The target is a dinitrogenase iron-molybdenum cofactor biosynthesis domain-containing protein from a Chloroflexota bacterium.

Target sequence: MTELSEKKLIAVGVNLDGHIWEEHLGMAPQFYIYDLTGRLLEKRPNPYGANVKGSKHHGNPKLIVELLPECGVFIARAMGKAGQLKDLGINPVITQAPDPDAAVKRFLGNG

Starting minibinder: SEEEEEEELAALVRVFFSLAQFIQSLGDPGRKAAKKSPEAAKEFREIVRALRKILRKLLAEILKMS

Predicted structure:
């Protein structure tokens, strides 16, 4: 199992209403996972999200990387630990796009 | 070998992600160029367009290998 060859997907921090999560990525209620053609593959709940009662707020990006092992890019409105994500082999991307589909299309060079 | 091909694919994906991220980072310089003149804005857009063409070609090669 080669971790690097499997990090071909793109994760976006998303609110429950389907809009880009407005705060730090690690607190997003869920992640939308896209392939390199811009197709949405999965909506994955975040057990550390702001919407989860009793969830512990995280400054540890390793927990998010472990939740999203298929992803080599994390897209969000905000990120507190971008340098640590880069150390873990992740490309952190900040977006101003209004929704996750637009964010991914812009990142892939289609919009 | 299959192992060598997988390593090459992973490297290409990393380069693709890095290039895509770099192109996105050109938004602020592009806005500054637009404030200076229409000519500067046009030249900057042409550079970004050329980089996006390279990005699309790289993605196409990655998808062929996948």
């Amino acid at each position: 199992m080669t971790e690097l060859s499997e990090k071909k997907l793109i994760a976006v921090g998303v609110n429950l209403d389907g809009h880009i999560w407005e705060e730090h990525l690690g607190m997003a209620p869920q992640f939308y996972i896209y392939d390199l053609t811009g197709r949405l593959l999965e909506k994955r709940p975040n057990p550390y999200g702001a919407n989860v009662k009793g969830s512990k707020h995280h400054g540890n990006p390793k927990l998010i990387v472990e939740l999203l092992p298929e992803c080599g890019v994390f897209i969000a409105r905000a990120m507190g630990k971008a340098g640590q994500l880069k150390d873990l082999g992740i490309n952190p991307v900040i977006t101003q796009a209004p929704d996750p589909d637009a964010a991914v299309k812009r990142f892939l060079g289609n919009g | 070998s299959e192992e060598e091909e997988e390593e090459e694919l992973a490297a290409l994906v990393r380069v693709f992600f890095s290039l895509a991220q770099f192109i996105q980072s050109l938004g602020d310089p592009g806005r500054k160029a637009a404030k200076k003149s229409p000519e500067a804005a046009k030249e900057f857009r042409e550079i970004v367009r050329a980089l996006r063409k390279i990005l699309r070609k790289l993605l196409a090669e990655i998808l062929k290998m996948s």

Every structure here is computed, and every binding outcome is a prediction drawn from those structures, with nothing measured.

## Step 1: Position 62

Mutating the binder from I to T at position 62 is predicted to be damaging. I62, on the second helix, only grazes target L36, and the variant has no reliable bound model. A smaller, polar residue may weaken the helix or its packing, but so faint a contact explains little.

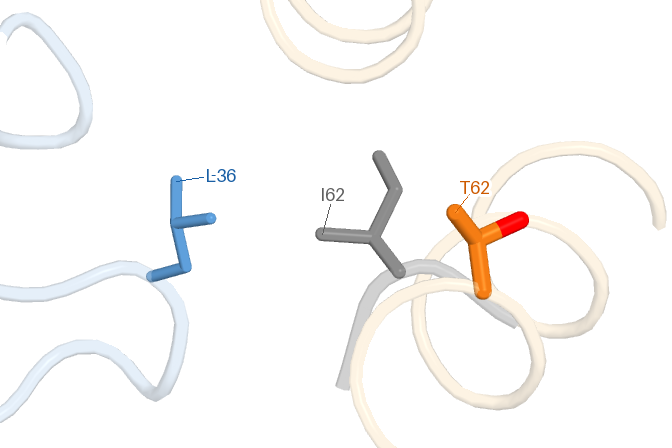
I to T at position 62, overlaid on the earlier pose near target L36, with the old side chain gray, the new one orange and the target's residues blue. Each close-up shows one of several predicted models, with close polar atoms joined by dashes; the text goes by what most predictions agree on, which may be fewer bonds.

## Step 2: Position 63

L to T at position 63 is also predicted to be damaging relative to the current lead, still the starting design. Binder L63 rests against target T37 near the end of the second helix. The variant cannot be placed confidently, perhaps because threonine has less nonpolar reach and suits a helix less well.

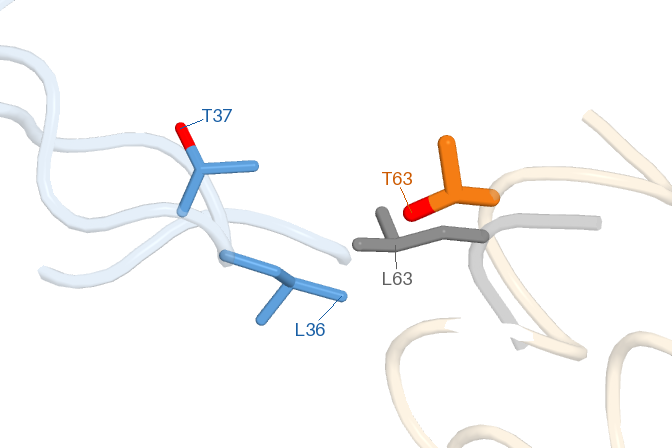
L to T at position 63, with target L36 and T37.

## Step 3: Position 52

The prediction for R to L at position 52 is damaging. Binder R52, on the second helix, makes only glancing contact with target G109. Trading its charge for a hydrophobic group leaves the binding mode uncertain, for reasons the contacts do not reveal.

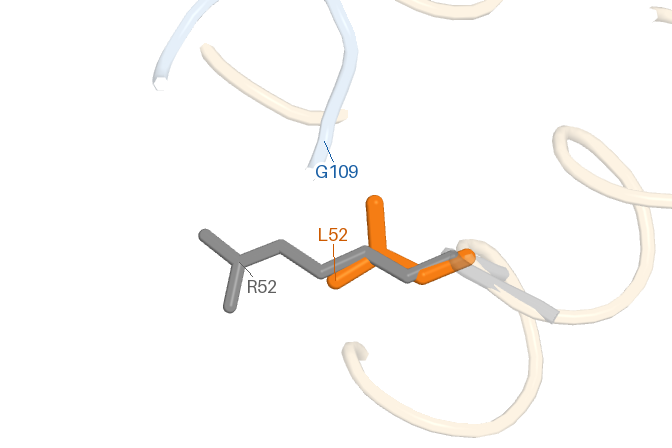
R to L at position 52, overlaid on the earlier pose near target G109.

## Step 4: Position 17

Changing F to Y at position 17 is predicted to be damaging. From the first helix, binder F17 nestles among target K8, I10, L36, G72, V73, N91 and F107. Tyrosine adds only a hydroxyl, yet no convincing complex emerges. This largely nonpolar pocket may lack the room or the hydrogen-bond partner that a buried hydroxyl needs.

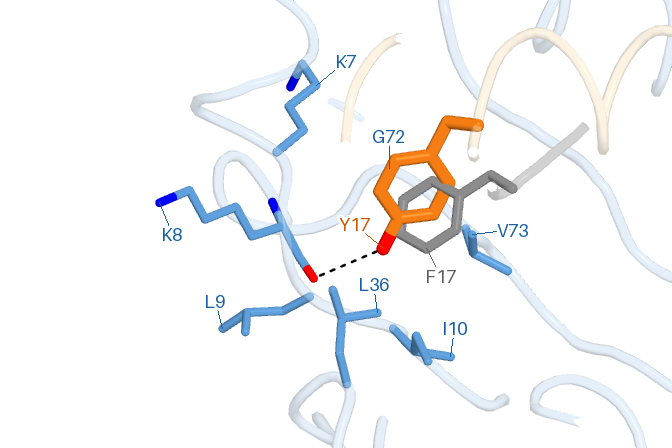
F to Y at position 17, with target K8, I10, L36, G72 and V73.

## Step 5: Positions 17 and 62

Together, F to A at position 17 and I to M at position 62 are predicted to be damaging. Alanine removes the ring that fills the target pocket, while methionine alters a marginal contact with target L36. The variant has no dependable pose. An emptied pocket is a plausible cause, though neither mutation is tested alone.

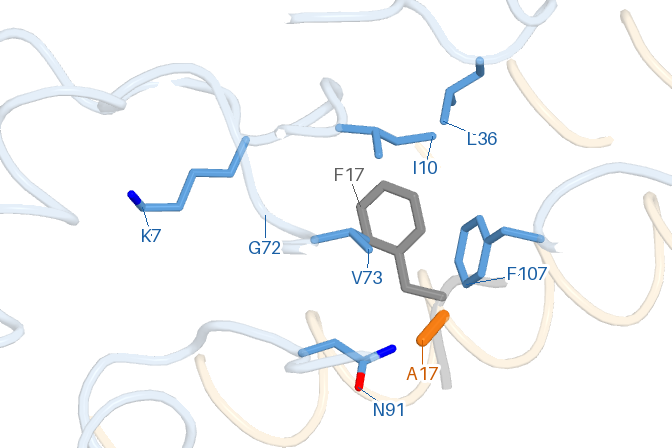
F to A at position 17, with target I10, L36, V73, N91 and F107.

## Step 6: Positions 14, 17 and 56

This step combines R to Q at position 14, F to W at position 17 and R to K at position 56, and is predicted to be damaging. Binder R14 and R56 only brush target L4 and G109, respectively. Tryptophan may be too bulky for the pocket, but with several mutations and no trustworthy complex, the cause stays open.

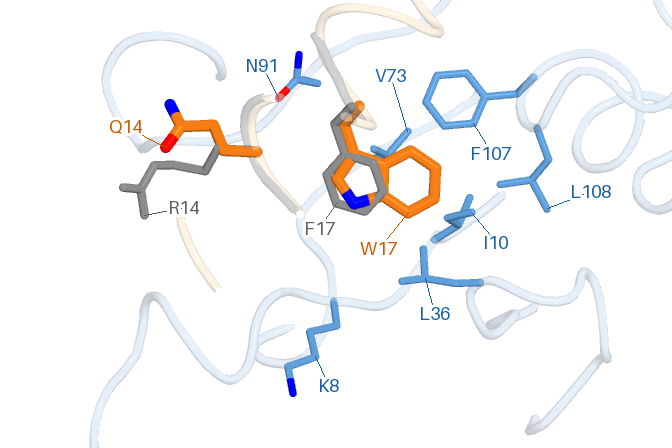
F to W at position 17 and R to Q at position 14, overlaid on the earlier pose near target K8, L36, V73 and F107.

## Step 7: Positions 14, 17 and 21

R to K at position 14, F to V at position 17 and Q to L at position 21 are predicted to be damaging as a set. Lysine keeps the charge near target L4, but valine offers the pocket much less bulk. Leucine cannot make the hydrogen bonds that binder Q21 forms with target N91 and the backbone of target P92. Either loss could explain why no clear pose appears.

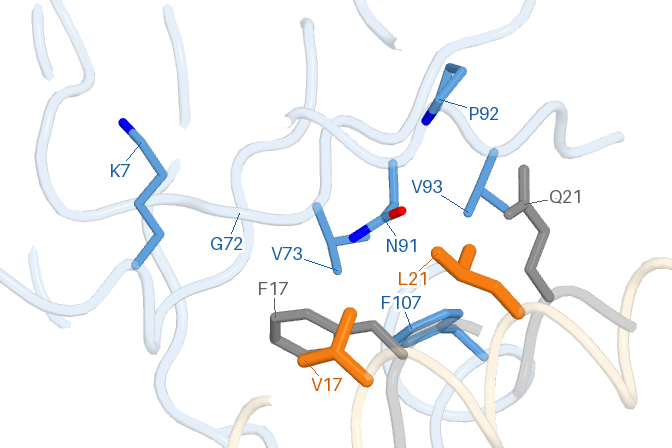
F to V at position 17 and Q to L at position 21, with target V73, N91, P92 and F107.

## Step 8: Positions 16, 18 and 63

With F to M at position 16, S to R at position 18 and L to T at position 63, the predicted effect is damaging. In the current lead, F16 lies against target L108, S18 skims target N91 and L63 meets target T37. The variant's placement is unreliable. Threonine at position 63 is already unfavorable alone, so this says little about the other mutations.

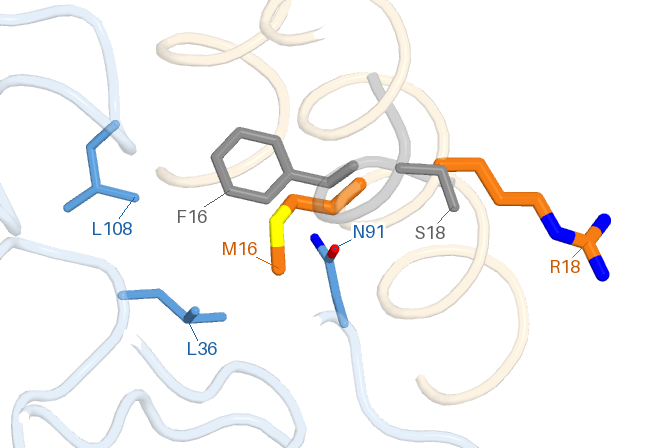
F to M at position 16 and S to R at position 18, with target L36, N91 and L108.

## Step 9: Positions 18, 21 and 32

Together, S to D at position 18, Q to E at position 21 and K to E at position 32 are predicted to be strongly advantageous. All three, on the first helix, enter the current lead.

Binder D18 hydrogen-bonds to target N91, which serine hardly reached. Binder E21 keeps the hydrogen bond and packing with target N91 and gives up the bond to the target P92 backbone. It gains a salt bridge with target K86 and, along with binder Q24, packs against target V93. Binder E32 has no lasting target contact.

Carboxylates plausibly suit this patch because they can pair with lysine's positive charge and accept hydrogen bonds from asparagine's amide. The step does not separate each mutation's share.

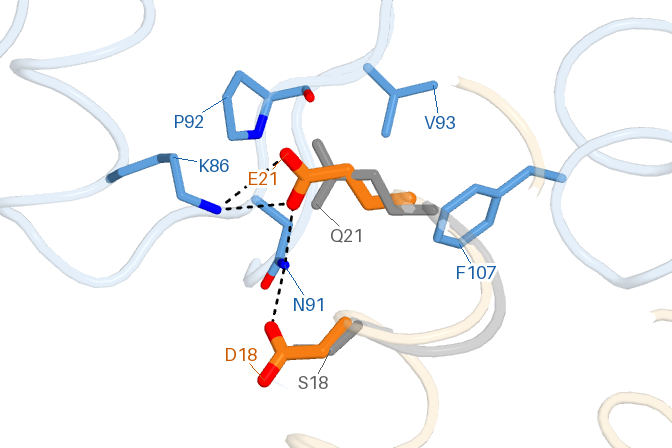
Q to E at position 21 and S to D at position 18, with target K86, N91, P92 and V93.

## Step 10: Positions 13 and 50

Pairing V to I at position 13 with A to P at position 50 is predicted to be advantageous, and both are carried forward. On the first helix, I13 retains valine's contact with target K8 and also reaches target L36, which may extend the nonpolar packing beside binder F17. Position 50 has no persistent target contact before or after, but proline can bend a helix, so it may contribute indirectly.

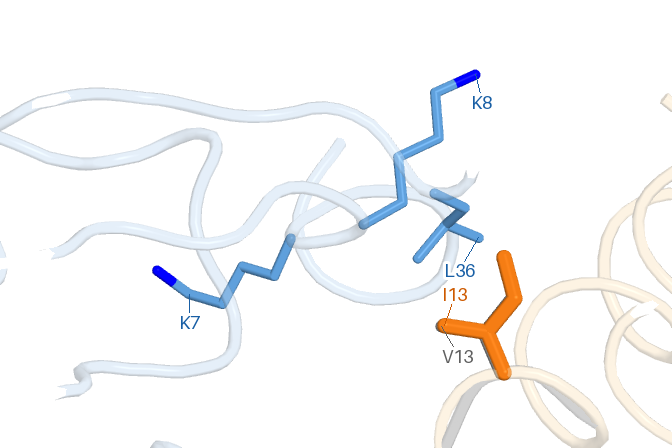
V to I at position 13, with target K7, K8 and L36.

## Step 11: Positions 14 and 59

R to G at position 14 with L to A at position 59 is predicted to be severely damaging. In the current lead, L59 leans on target L108, while R14 only grazes target L4. Alanine shortens a hydrophobic side chain at the interface, and glycine may loosen the first helix. Either could account for the lack of a credible complex.

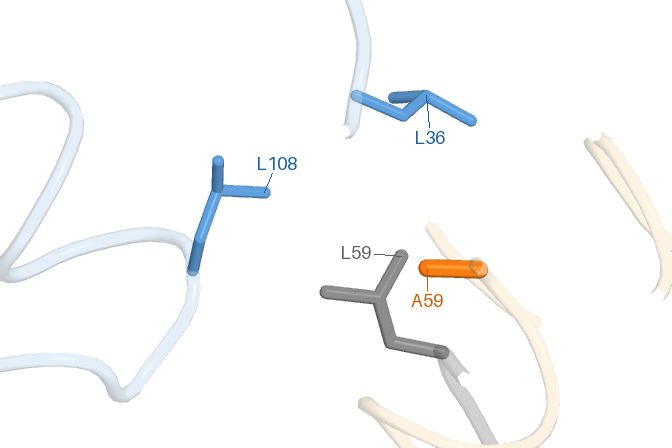
L to A at position 59, with target L36 and L108.

## Step 12: Position 56

For R to Y at position 56, the prediction is strongly damaging. Binder R56 now lies against target G109 and hydrogen-bonds to its backbone. The variant finds no well-defined pose, suggesting that a rigid, neutral ring cannot stand in for arginine's flexible, charged side chain here.

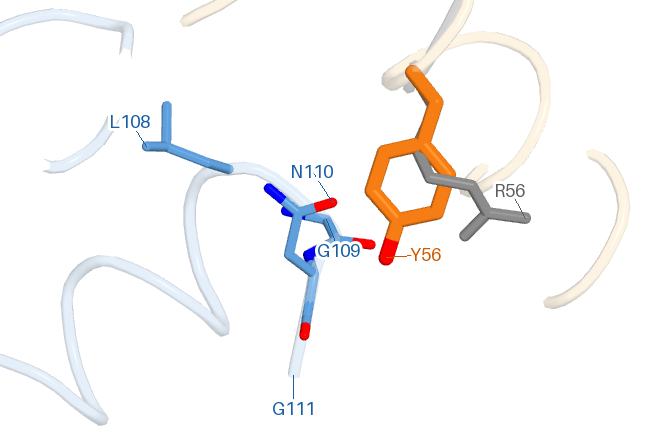
R to Y at position 56, overlaid on the earlier pose near target L108, G109, N110 and G111.

## Step 13: Positions 21 and 59

Combining E to Q at position 21 with L to R at position 59 is predicted to be highly damaging. Binder Q21 hydrogen-bonds to target K86, N91 and the P92 backbone, but the salt bridge is gone. Binder R59 still meets target L108 and adds a hydrogen bond to the target L36 backbone. Elsewhere, binder F17 trades contact with target N91 for I10, and binder Q24 bonds to the target I94 backbone.

New hydrogen bonds thus do not guarantee a better design. Losing the charge pair, or putting a charge beside target leucines, may outweigh them.

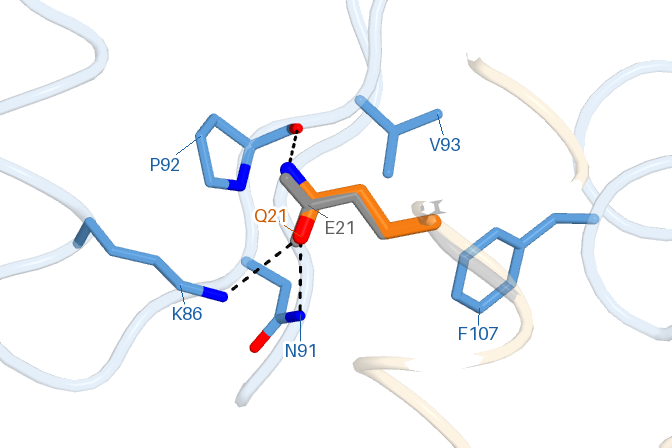
E to Q at position 21, with target K86, N91, P92 and V93.

## Step 14: Positions 14, 17 and 62

R to W at position 14, F to L at position 17 and I to W at position 62 are jointly predicted to be very damaging. Large rings replace side chains that just skim target L4 and L36, while leucine lacks the flat aromatic face that occupied the pocket. No reliable complex is available to help distinguish these effects.

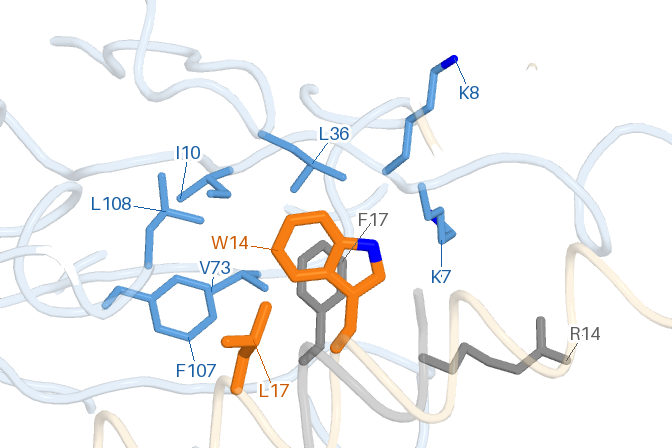
F to L at position 17 and R to W at position 14, overlaid on the earlier pose near target K8, L36, V73 and F107.

## Step 15: Position 55

Changing L to R at position 55 is predicted to be advantageous, and the mutation joins the current lead. Binder L55, on the second helix, only brushes target F107, L108 and G109. R55 packs against target L108 and hydrogen-bonds to the target R106 backbone, probably because its long side chain can reach an exposed carbonyl near the end of that target helix.

Binder E21 also gains contact with target P92, and binder L63 with target L36, while binder R56 loses its hydrogen bond to target G109.

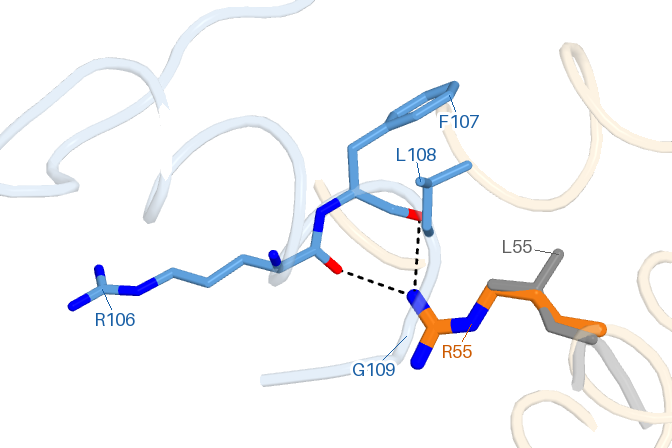
L to R at position 55, with target R106, F107, L108 and G109.

## Step 16: Positions 18 and 20

D to T at position 18 plus A to W at position 20 is predicted to be severely damaging. Threonine removes the carboxylate that bonds to target N91, and tryptophan may crowd the spot where binder A20 fits against target F107. The variant cannot be positioned with confidence, and neither mutation is kept.

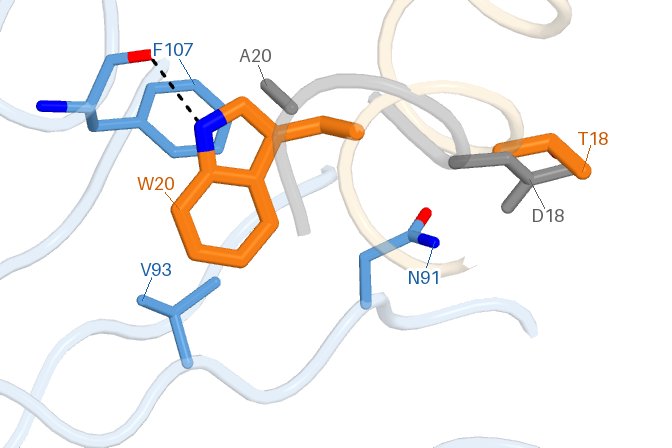
A to W at position 20 and D to T at position 18, with target N91, V93 and F107.

## What the target wants

The best design is the lead from step 15, which has a confidently modelled interface and is predicted to be far better than the start. It carries I13, D18, E21, E32, P50 and R55.

Final sequence: SEEEEEEELAALIRVFFDLAEFIQSLGDPGREAAKKSPEAAKEFREIVRPLRKIRRKLLAEILKMS

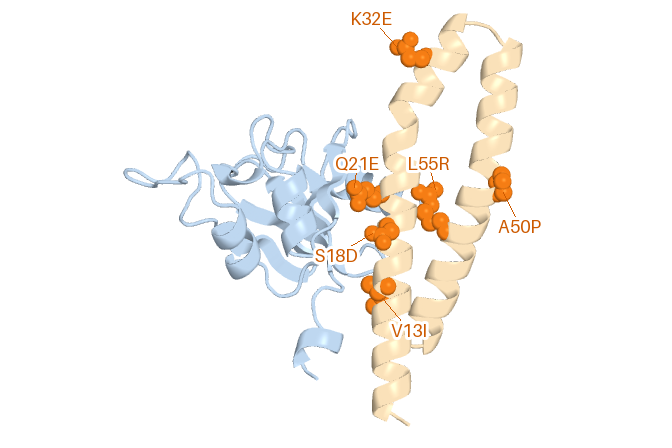
The final complex, with the target pale blue, the binder pale orange and side chains that differ from the start as orange spheres.

The predictions favor a hydrophobic center on the binder's first helix: phenylalanine at 17 in the pocket around target L36, V73 and F107, isoleucine at 13 beside target K8 and L36, F16 against target L108, and a small residue at 20 against target F107. On the second helix, leucines at 59 and 63 cover target L108 and L36.

Around that center, they favor acidic side chains at 18 and 21, facing target N91 and K86, with binder Q24 reaching target V93 and the I94 backbone. Arginine at 55 supplies a hydrogen bond to the target R106 backbone. Binder E32 and P50 have no demonstrated role of their own.

As single mutations, the predictions disfavor tyrosine at 17 or 56, leucine at 52 and threonine at 62 or 63. Other replacements of F17, bulk at 20, a neutral residue at 21 in place of glutamate, and alanine or arginine at 59 also look best avoided, though that evidence comes only from combined mutations.